# Fitting a nanobody to an acyl carrier protein

An acidic protein surface poses a chemical problem: its carboxylates are costly to strip of water, and the small nonpolar patches between them must be matched in shape. Here that surface belongs to a largely helical acyl carrier protein from Myxococcota.

Target: MSIADQVMQIIAEHLEKDVEELNPDALFVQDMGADSLDLSELVIAFEQTFNIRVPPEHAAQIRSPRSAIEYIEARASGAPGKTA

Starting nanobody: QVQLQESGGGLVQAGGSLRLSCAKSGRRIITLAMGWFRQAPGKEREFVAAIATLTDSTNYADSVKGRFTILRDKGMNTAYLQMNSLEPEDTAVYYCAAARRPNVGEGLYNFWGQGTQVTVSS

In silico complex, binder last:
């Protein structure tokens, strides 16, 4: 699975959405009903899945599925080969 | 709070089948694996099976391979344990567990259900 596929799957499962109907540009809070706890849980899932650390000051960069994918792709190159 | 609720346990004759279900409810806390454990009276809890939520990768204890199958519903946070060719030695309380890591082994599980009794008579 690509990073994008994995991120979309994680988001869909956590927020109880259908991954095939998930809009990558939807905002987690404004459009998908996420609260602040949901956002922190998603970050934990990304850290565990992709073996990265997301400093608290970067949380503002992760506001939609697309922004999450972009963040992780920039920092996890080389790591995802173990998750497929 | 996160709750795991098992169902589907009961009494069955040797050679029979049961399917256990485990539903996750309550607060949305990330889980990347779900597993089944069992404990017979006077024995230590032992690993039965696990599945990773992202990849559907599975692992089974040797004692159940070929007889038990772990499955899950992707969008529902529900896991199942299909138990076929049951033997009296499978008699135990079966526990559902969930981990915050993509773990398919006996490792650390963060959340546990209350258990469901499975009794296999000869």
């Amino acid at each position: 699975m690509s990073i994008a596929d994995q991120v979309m799957q994680i988001i869909a499962e956590h927020l109880e959405k259908d991954v095939e109907e998930l809009n990558p540009d939807a905002l987690f809070v404004q459009d998908m009903g996420a609260d602040s706890l949901d956002l922190s849980e998603l970050v934990i899932a990304f850290e565990q899945t992709f073996n990265i650390r997301v400093p608290p000051e970067h949380a503002a960069q992760i506001r939609s599925p697309r922004s999450a994918i972009e963040y992780i792709e920039a920092r996890a190159s080389g790591a995802p080969g173990k998750t497929a | 709070q996160v709750q795991l609720q098992e169902s589907g346990g009961g009494l069955v004759q040797a050679g029979g089948s049961l399917r256990l279900s485990c539903a996750k409810s309550g607060r949305r806390i990330i889980t990347l694996a779900m597993g089944w454990f069992r404990q017979a009276p006077g024995k230590e809890r032992e690993f039965v099976a696990a599945i990773a939520t992202l990849t559907d990768s599975t692992n089974y204890a040797d004692s159940v391979k070929g007889r038990f199958t772990i499955l899950r519903d992707k969008g529902m946070n529900t896991a199942y344990l299909q138990m076929n060719s049951l033997e009296p030695e499978d008699t135990a309380v079966y526990y559902c567990a969930a981990a915050r890591r993509p773990n398919v082994g006996e490792g650390l599980y963060n959340f546990w259900g209350q258990g469901t009794q499975v009794t296999v008579s000869s």

All structures and effects on binding are computed, and none comes from experiment. Numbering runs sequentially along each chain, without an antibody scheme. Each step makes substitutions in the parent, the best nanobody so far, which is replaced only when a variant improves on it.

## Contacts from the three CDR loops

Problem: Does L54I+T55I+R100L compromise recognition of the target?

Solution: Yes, severely, in the prediction. No reliable complex emerges. In the parent, CDR2's Leu54 rests on target Gln9, Thr55 has no steady partner, and CDR3's Arg100 forms a salt bridge with target Glu41. Losing that charge is a plausible cause.

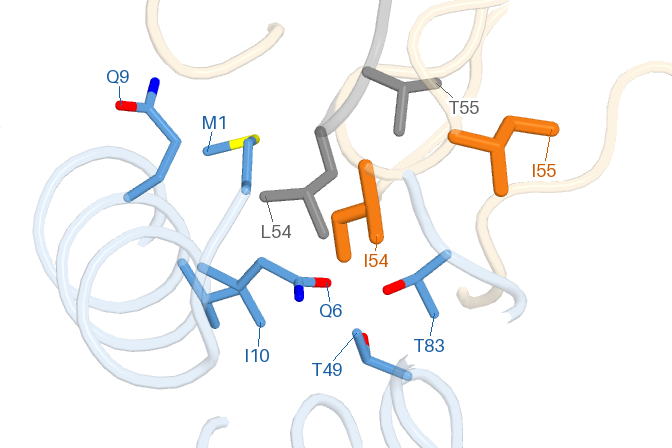
L54I and T55I overlaid on the parent's pose near target Met1, Gln9 and Ile10, with old side chains gray, new ones orange and target residues blue. Here and below, any dashes link polar atoms that lie close in one sampled model; a bond that most other predictions lack is treated as absent in the text.

Problem: Would R27I+L32K+R101K make a stronger or weaker binder?

Solution: Much weaker, the model predicts, with no dependable pose. The parent's Arg27 lies against target Leu37, Leu32 covers target Ala45, and Arg101 hydrogen-bonds to target Gln48. Lysine may be unwelcome over alanine's methyl group, though the effects cannot be separated.

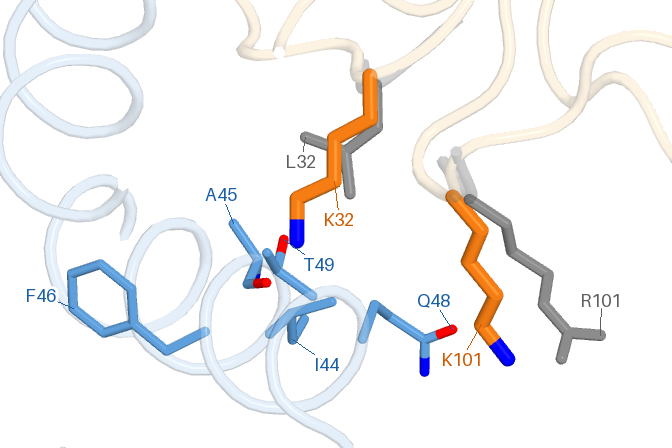
L32K and R101K overlaid on the parent's pose near target Ala45 and Gln48.

Problem: Following R28M+I30F+L54S, how does the binder compare with the parent?

Solution: It is predicted to bind far worse, and its placement is uncertain. Methionine cannot keep Arg28's salt bridge to target Asp38. Phenylalanine may crowd Ile30's niche among target His14, Glu41 and Ala45, while serine removes nonpolar surface from CDR2.

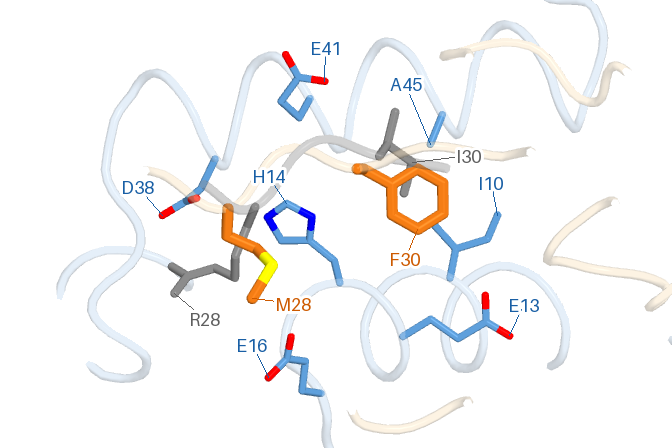
I30F and R28M near target His14, Asp38, Glu41 and Ala45.

Problem: True or false: L54G+P102G changes binding very little.

Solution: False; predicted binding deteriorates sharply, leaving no trustworthy pose. The side chain against target Gln9 disappears, as does a proline grazing target Gln48. Glycines could also loosen both loops.

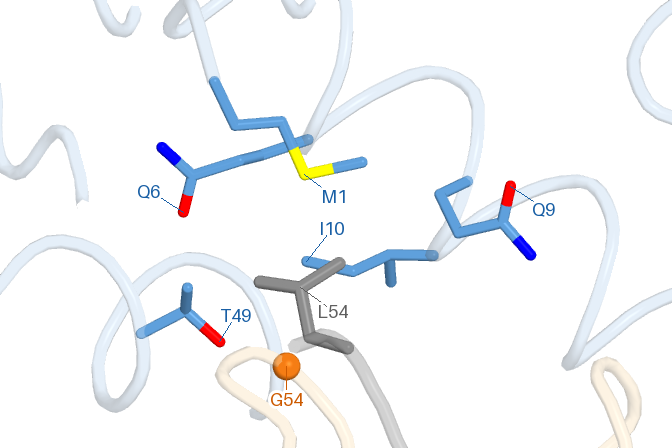
L54G near target Gln6, Gln9 and Ile10.

Problem: Is L54I alone a favourable substitution?

Solution: Yes, predicted binding improves, and this becomes the parent. Ile54 keeps target Gln9 and adds Gln6 and Ile10, suggesting that branching nearer the backbone suits this helix. Binder Thr55 reaches target Met1, and Gly75 gains a backbone hydrogen bond to target Glu13, although Arg27's packing and Arg101's hydrogen bond lapse.

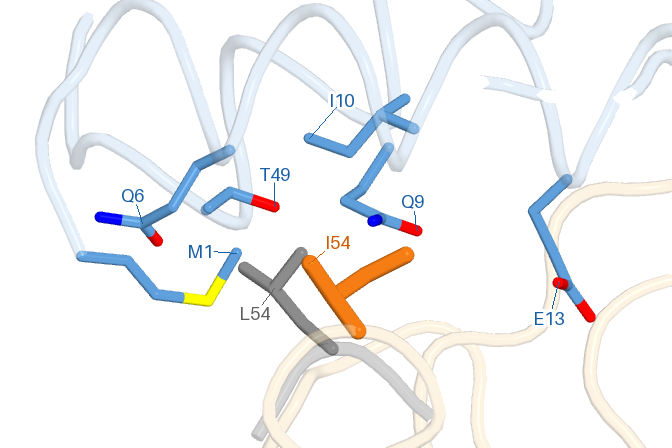
L54I near target Gln6, Gln9 and Ile10.

## The His14 and Glu41 region of the target and its surroundings

Problem: Is I30E worth making?

Solution: Probably not; a steep fall in binding is predicted, with no convincing pose. Ile30 nestles among target His14, Glu41 and Ala45 and makes a backbone hydrogen bond to Glu41. A carboxylate here probably faces both burial and repulsion.

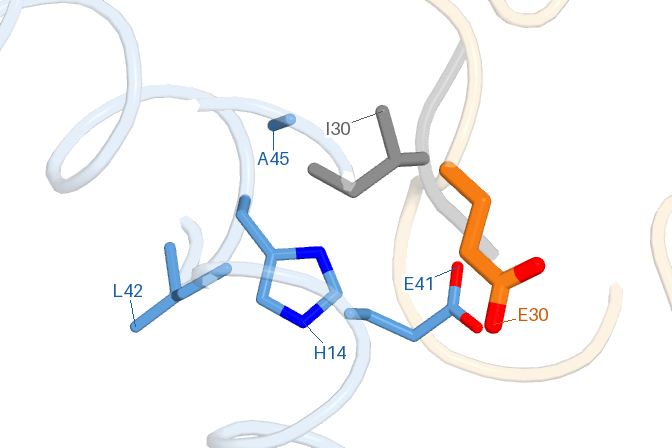
I30E overlaid on the parent's pose near target His14, Glu41 and Ala45.

Problem: Does R28Q+I30M+R100H compromise recognition?

Solution: Yes, predicted recognition suffers greatly, and the binder finds no settled position. Glutamine and mostly neutral histidine are poor replacements for the arginines paired with target Asp38 and Glu41. Methionine's share is unknown.

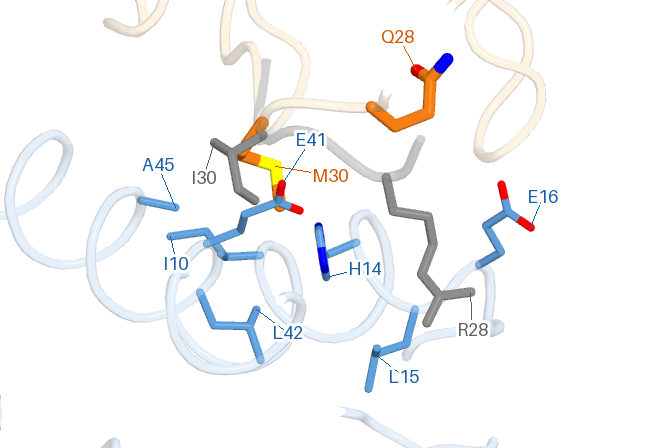
I30M and R28Q near target His14, Glu16 and Glu41.

Problem: Would V104I make a stronger or weaker binder?

Solution: Neither; predicted binding is comparable, so the parent stays. Neither side chain at this CDR3 position steadily touches the target, and Thr55's lost contact with target Met1 appears to matter little.

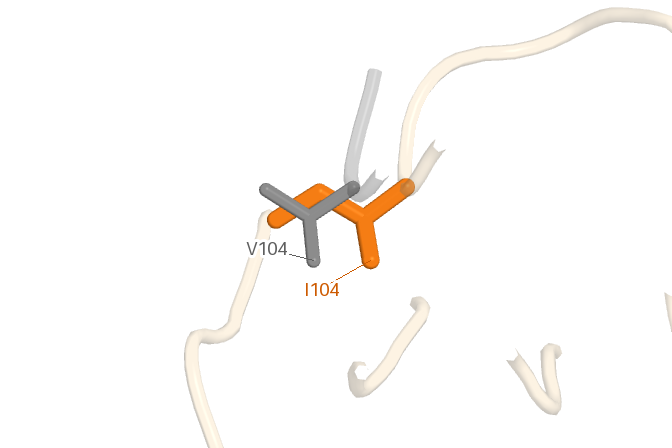
V104I, with no target residue close enough to draw.

Problem: Following I30L, how does the binder compare with the parent?

Solution: It is predicted to bind worse. Leu30 keeps the backbone bond to target Glu41 but shifts its packing from that residue to target Glu13, while binder Gly75 loses its bond to Glu13. New contacts with target Met1, Gln48 and Thr49 do not compensate, so shape seems to matter beyond hydrophobicity.

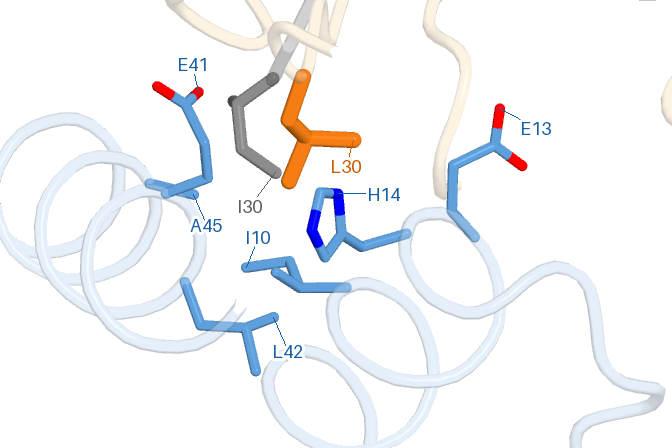
I30L near target Glu13, His14, Glu41 and Ala45.

Problem: True or false: R27A+R28Q+R100K changes binding very little.

Solution: False; computed binding drops heavily and the pose becomes unreliable. Arg27 only brushes target Leu37, making the arginines paired with target Asp38 and Glu41 likelier causes. Lysine keeps the charge at position 100 but lacks arginine's broad hydrogen-bonding group.

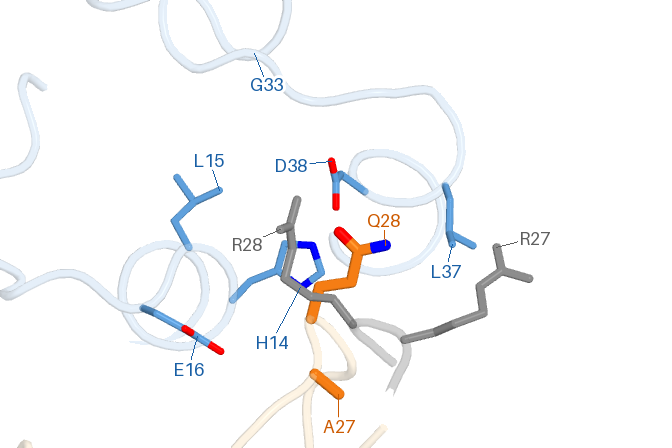
R28Q and R27A near target His14, Leu37 and Asp38.

Problem: Is R100S a favourable substitution?

Solution: No, it is predicted to be highly unfavourable, with no credible complex. Serine is short and uncharged, so it cannot bridge to target Glu41. Made alone, this substitution points to Arg100 as an anchor.

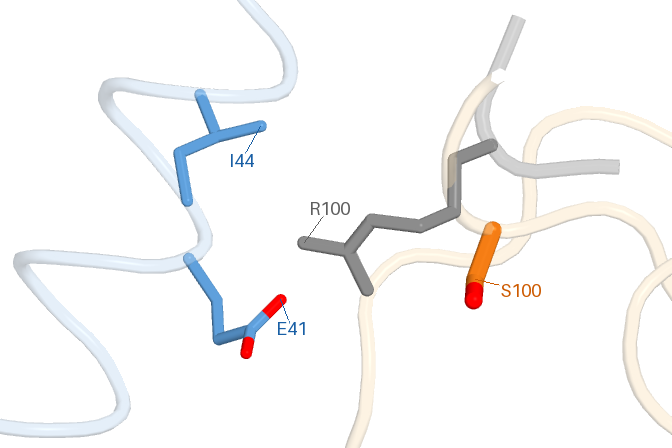
R100S near target Glu41 and Ile44.

Problem: Is R28G+I30T+T55E worth making?

Solution: Probably not; a large loss of binding is predicted, and no pose is secure. Glycine gives up Arg28's salt bridge to target Asp38 and its packing on target His14 and Glu16. Position 30 becomes smaller and more polar, and an acid arrives beside target Met1. No single cause is isolated.

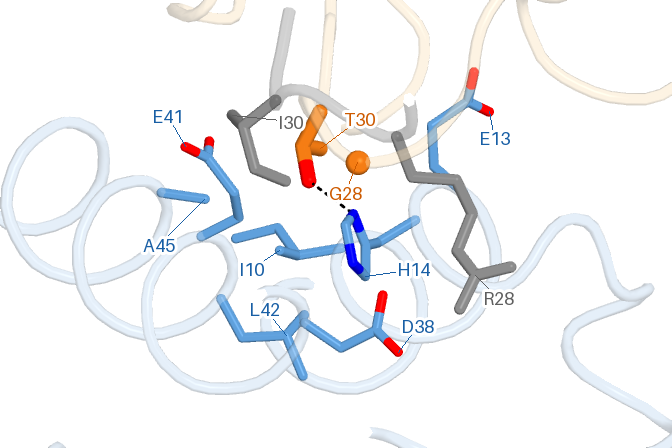
I30T and R28G near target His14, Asp38 and Glu41.

Problem: Does R28Y+I29Y compromise recognition?

Solution: Yes, predicted recognition declines. Tyr28 only skims target His14, Leu37, Asp38 and Glu41, without the salt bridge, and Tyr29 loosens the packing on target Glu41. Ile30's new contact with target Leu42 does not make up the difference.

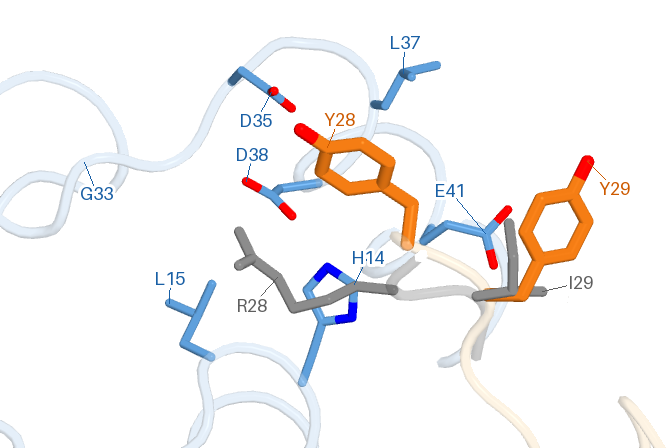
R28Y and I29Y near target His14, Asp38 and Glu41.

Problem: Would I30T+T31L+R101T make a stronger or weaker binder?

Solution: Stronger, by prediction, and all three carry forward. Thr30 gives up Ile30's contacts with target Glu41 but still packs against target His14 and Ala45, now hydrogen-bonding to the histidine. Thr101 settles on target Gln48, Ile54 reaches target Glu13, and Leu31 has no steady partner. Threonine's combination of branching and a hydroxyl may help, but the credit is shared.

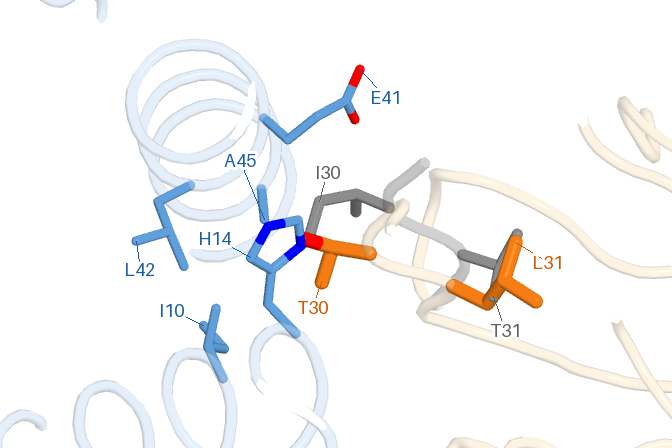
I30T and T31L near target His14, Glu41 and Ala45.

## CDR2 and the neighbouring loops

Problem: Following I29V+T30I+I54V, how does the binder compare with the parent?

Solution: It is predicted to bind far worse. Ile30 regains target Glu41 and touches Leu42 but cannot offer a hydroxyl to target His14, and binder Asn77 loses its hydrogen bond to target Glu16. Val29 still meets target Glu41, while Val54 releases target Gln9 and Glu13. The lost hydrogen bonds may contribute.

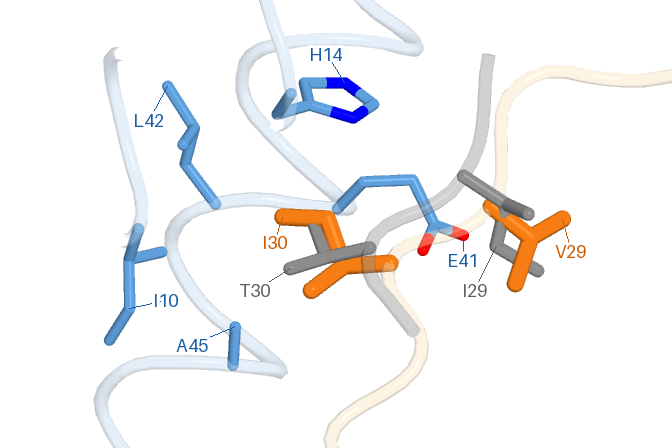
T30I and I29V near target His14, Glu41 and Leu42.

Problem: True or false: I54V+N110D changes binding very little.

Solution: False; predicted binding improves, and both substitutions enter the parent. Val54 keeps target Gln6, Gln9 and Ile10 and trades Glu13 for Met1. Position 110 has no steady target contact before or after, so the contacts do not clearly explain the gain.

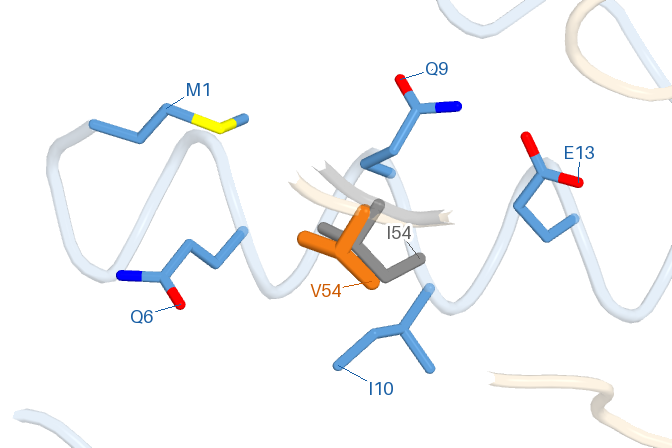
I54V near target Met1, Gln6, Gln9 and Ile10.

Problem: Is V54I+S57T a favourable pair?

Solution: It is neutral in the prediction, so the parent stands. Ile54 trades target Met1 back for Glu13, and position 57 stays clear of the target. Valine alone may therefore not account for the preceding gain.

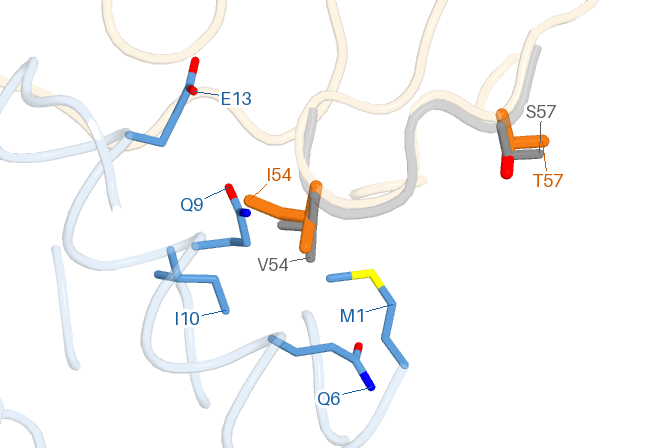
V54I and S57T, with target Met1, Gln9 and Glu13.

Problem: Is I29L+L32F worth making?

Solution: Probably not; binding is predicted to fall sharply. Leu29 still meets target Glu41 and Phe32 target Ala45. However, the parent's salt bridge from Arg27 to target Glu41 breaks, and Thr30 stops packing on target His14. Thr30 gains a backbone bond to target Glu41 and Asn77 leans on target Glu16, suggesting that CDR1 shifts to a poorer fit.

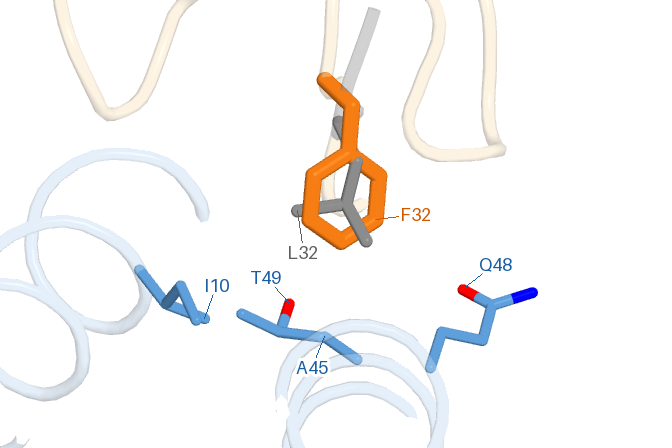
L32F near target Ala45, Gln48 and Thr49.

Problem: Does V54I+V104I+E106G compromise recognition?

Solution: No, predicted recognition is essentially unaffected, and the parent is retained. Ile54 covers the same target residues as valine, positions 104 and 106 have no steady partners, and Thr55 slips off target Met1 at little apparent cost.

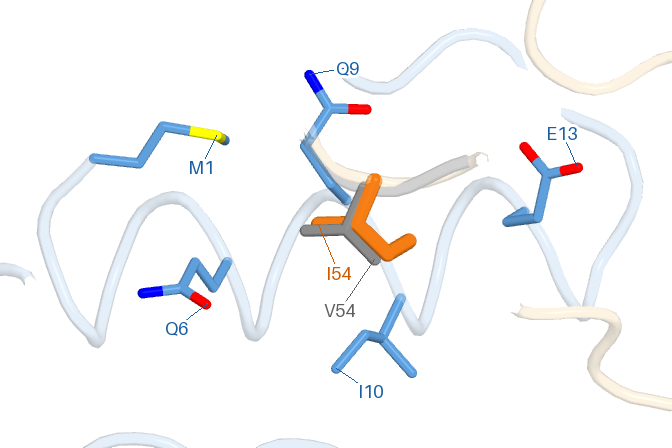
V54I near target Met1, Gln6, Gln9 and Ile10.

## The whole interface

The best design carries I30T+T31L+L54V+R101T+N110D. It is predicted to bind far better than the starting nanobody, with a confidently modelled interface.

Final nanobody: QVQLQESGGGLVQAGGSLRLSCAKSGRRITLLAMGWFRQAPGKEREFVAAIATVTDSTNYADSVKGRFTILRDKGMNTAYLQMNSLEPEDTAVYYCAAARTPNVGEGLYDFWGQGTQVTVSS

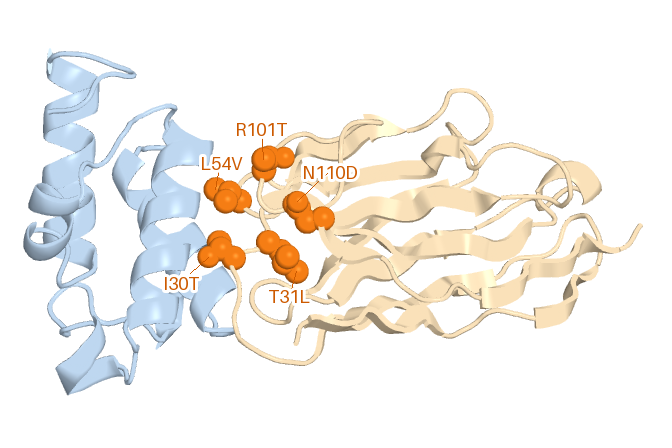
The final complex, with the target pale blue, the binder pale orange and side chains that differ from the start as orange spheres.

The predictions favor positive charges placed against the target's acids: binder Arg100 and Arg27 at Glu41, and Arg28 at Asp38. The evidence is clearest for Arg100, though every variant replacing Arg28 also fares worse. In the framework, Lys24 and Asn77 meet target Glu16, and Arg72 pairs with target Glu13, all untested by substitution.

Between the charges, compact side chains are favored. Binder Thr30 offers a hydroxyl to target His14 while packing on Ala45, and valine or isoleucine at binder position 54 fits target Gln6, Gln9 and Ile10. Binder Ile29, Leu32 and Thr101 cover target Glu41, Ala45 and Gln48 respectively.

The predictions argue against removing Arg100 or Arg28, placing glutamate or leucine at position 30 and, on evidence from combined substitutions only, adding aromatic bulk to CDR1.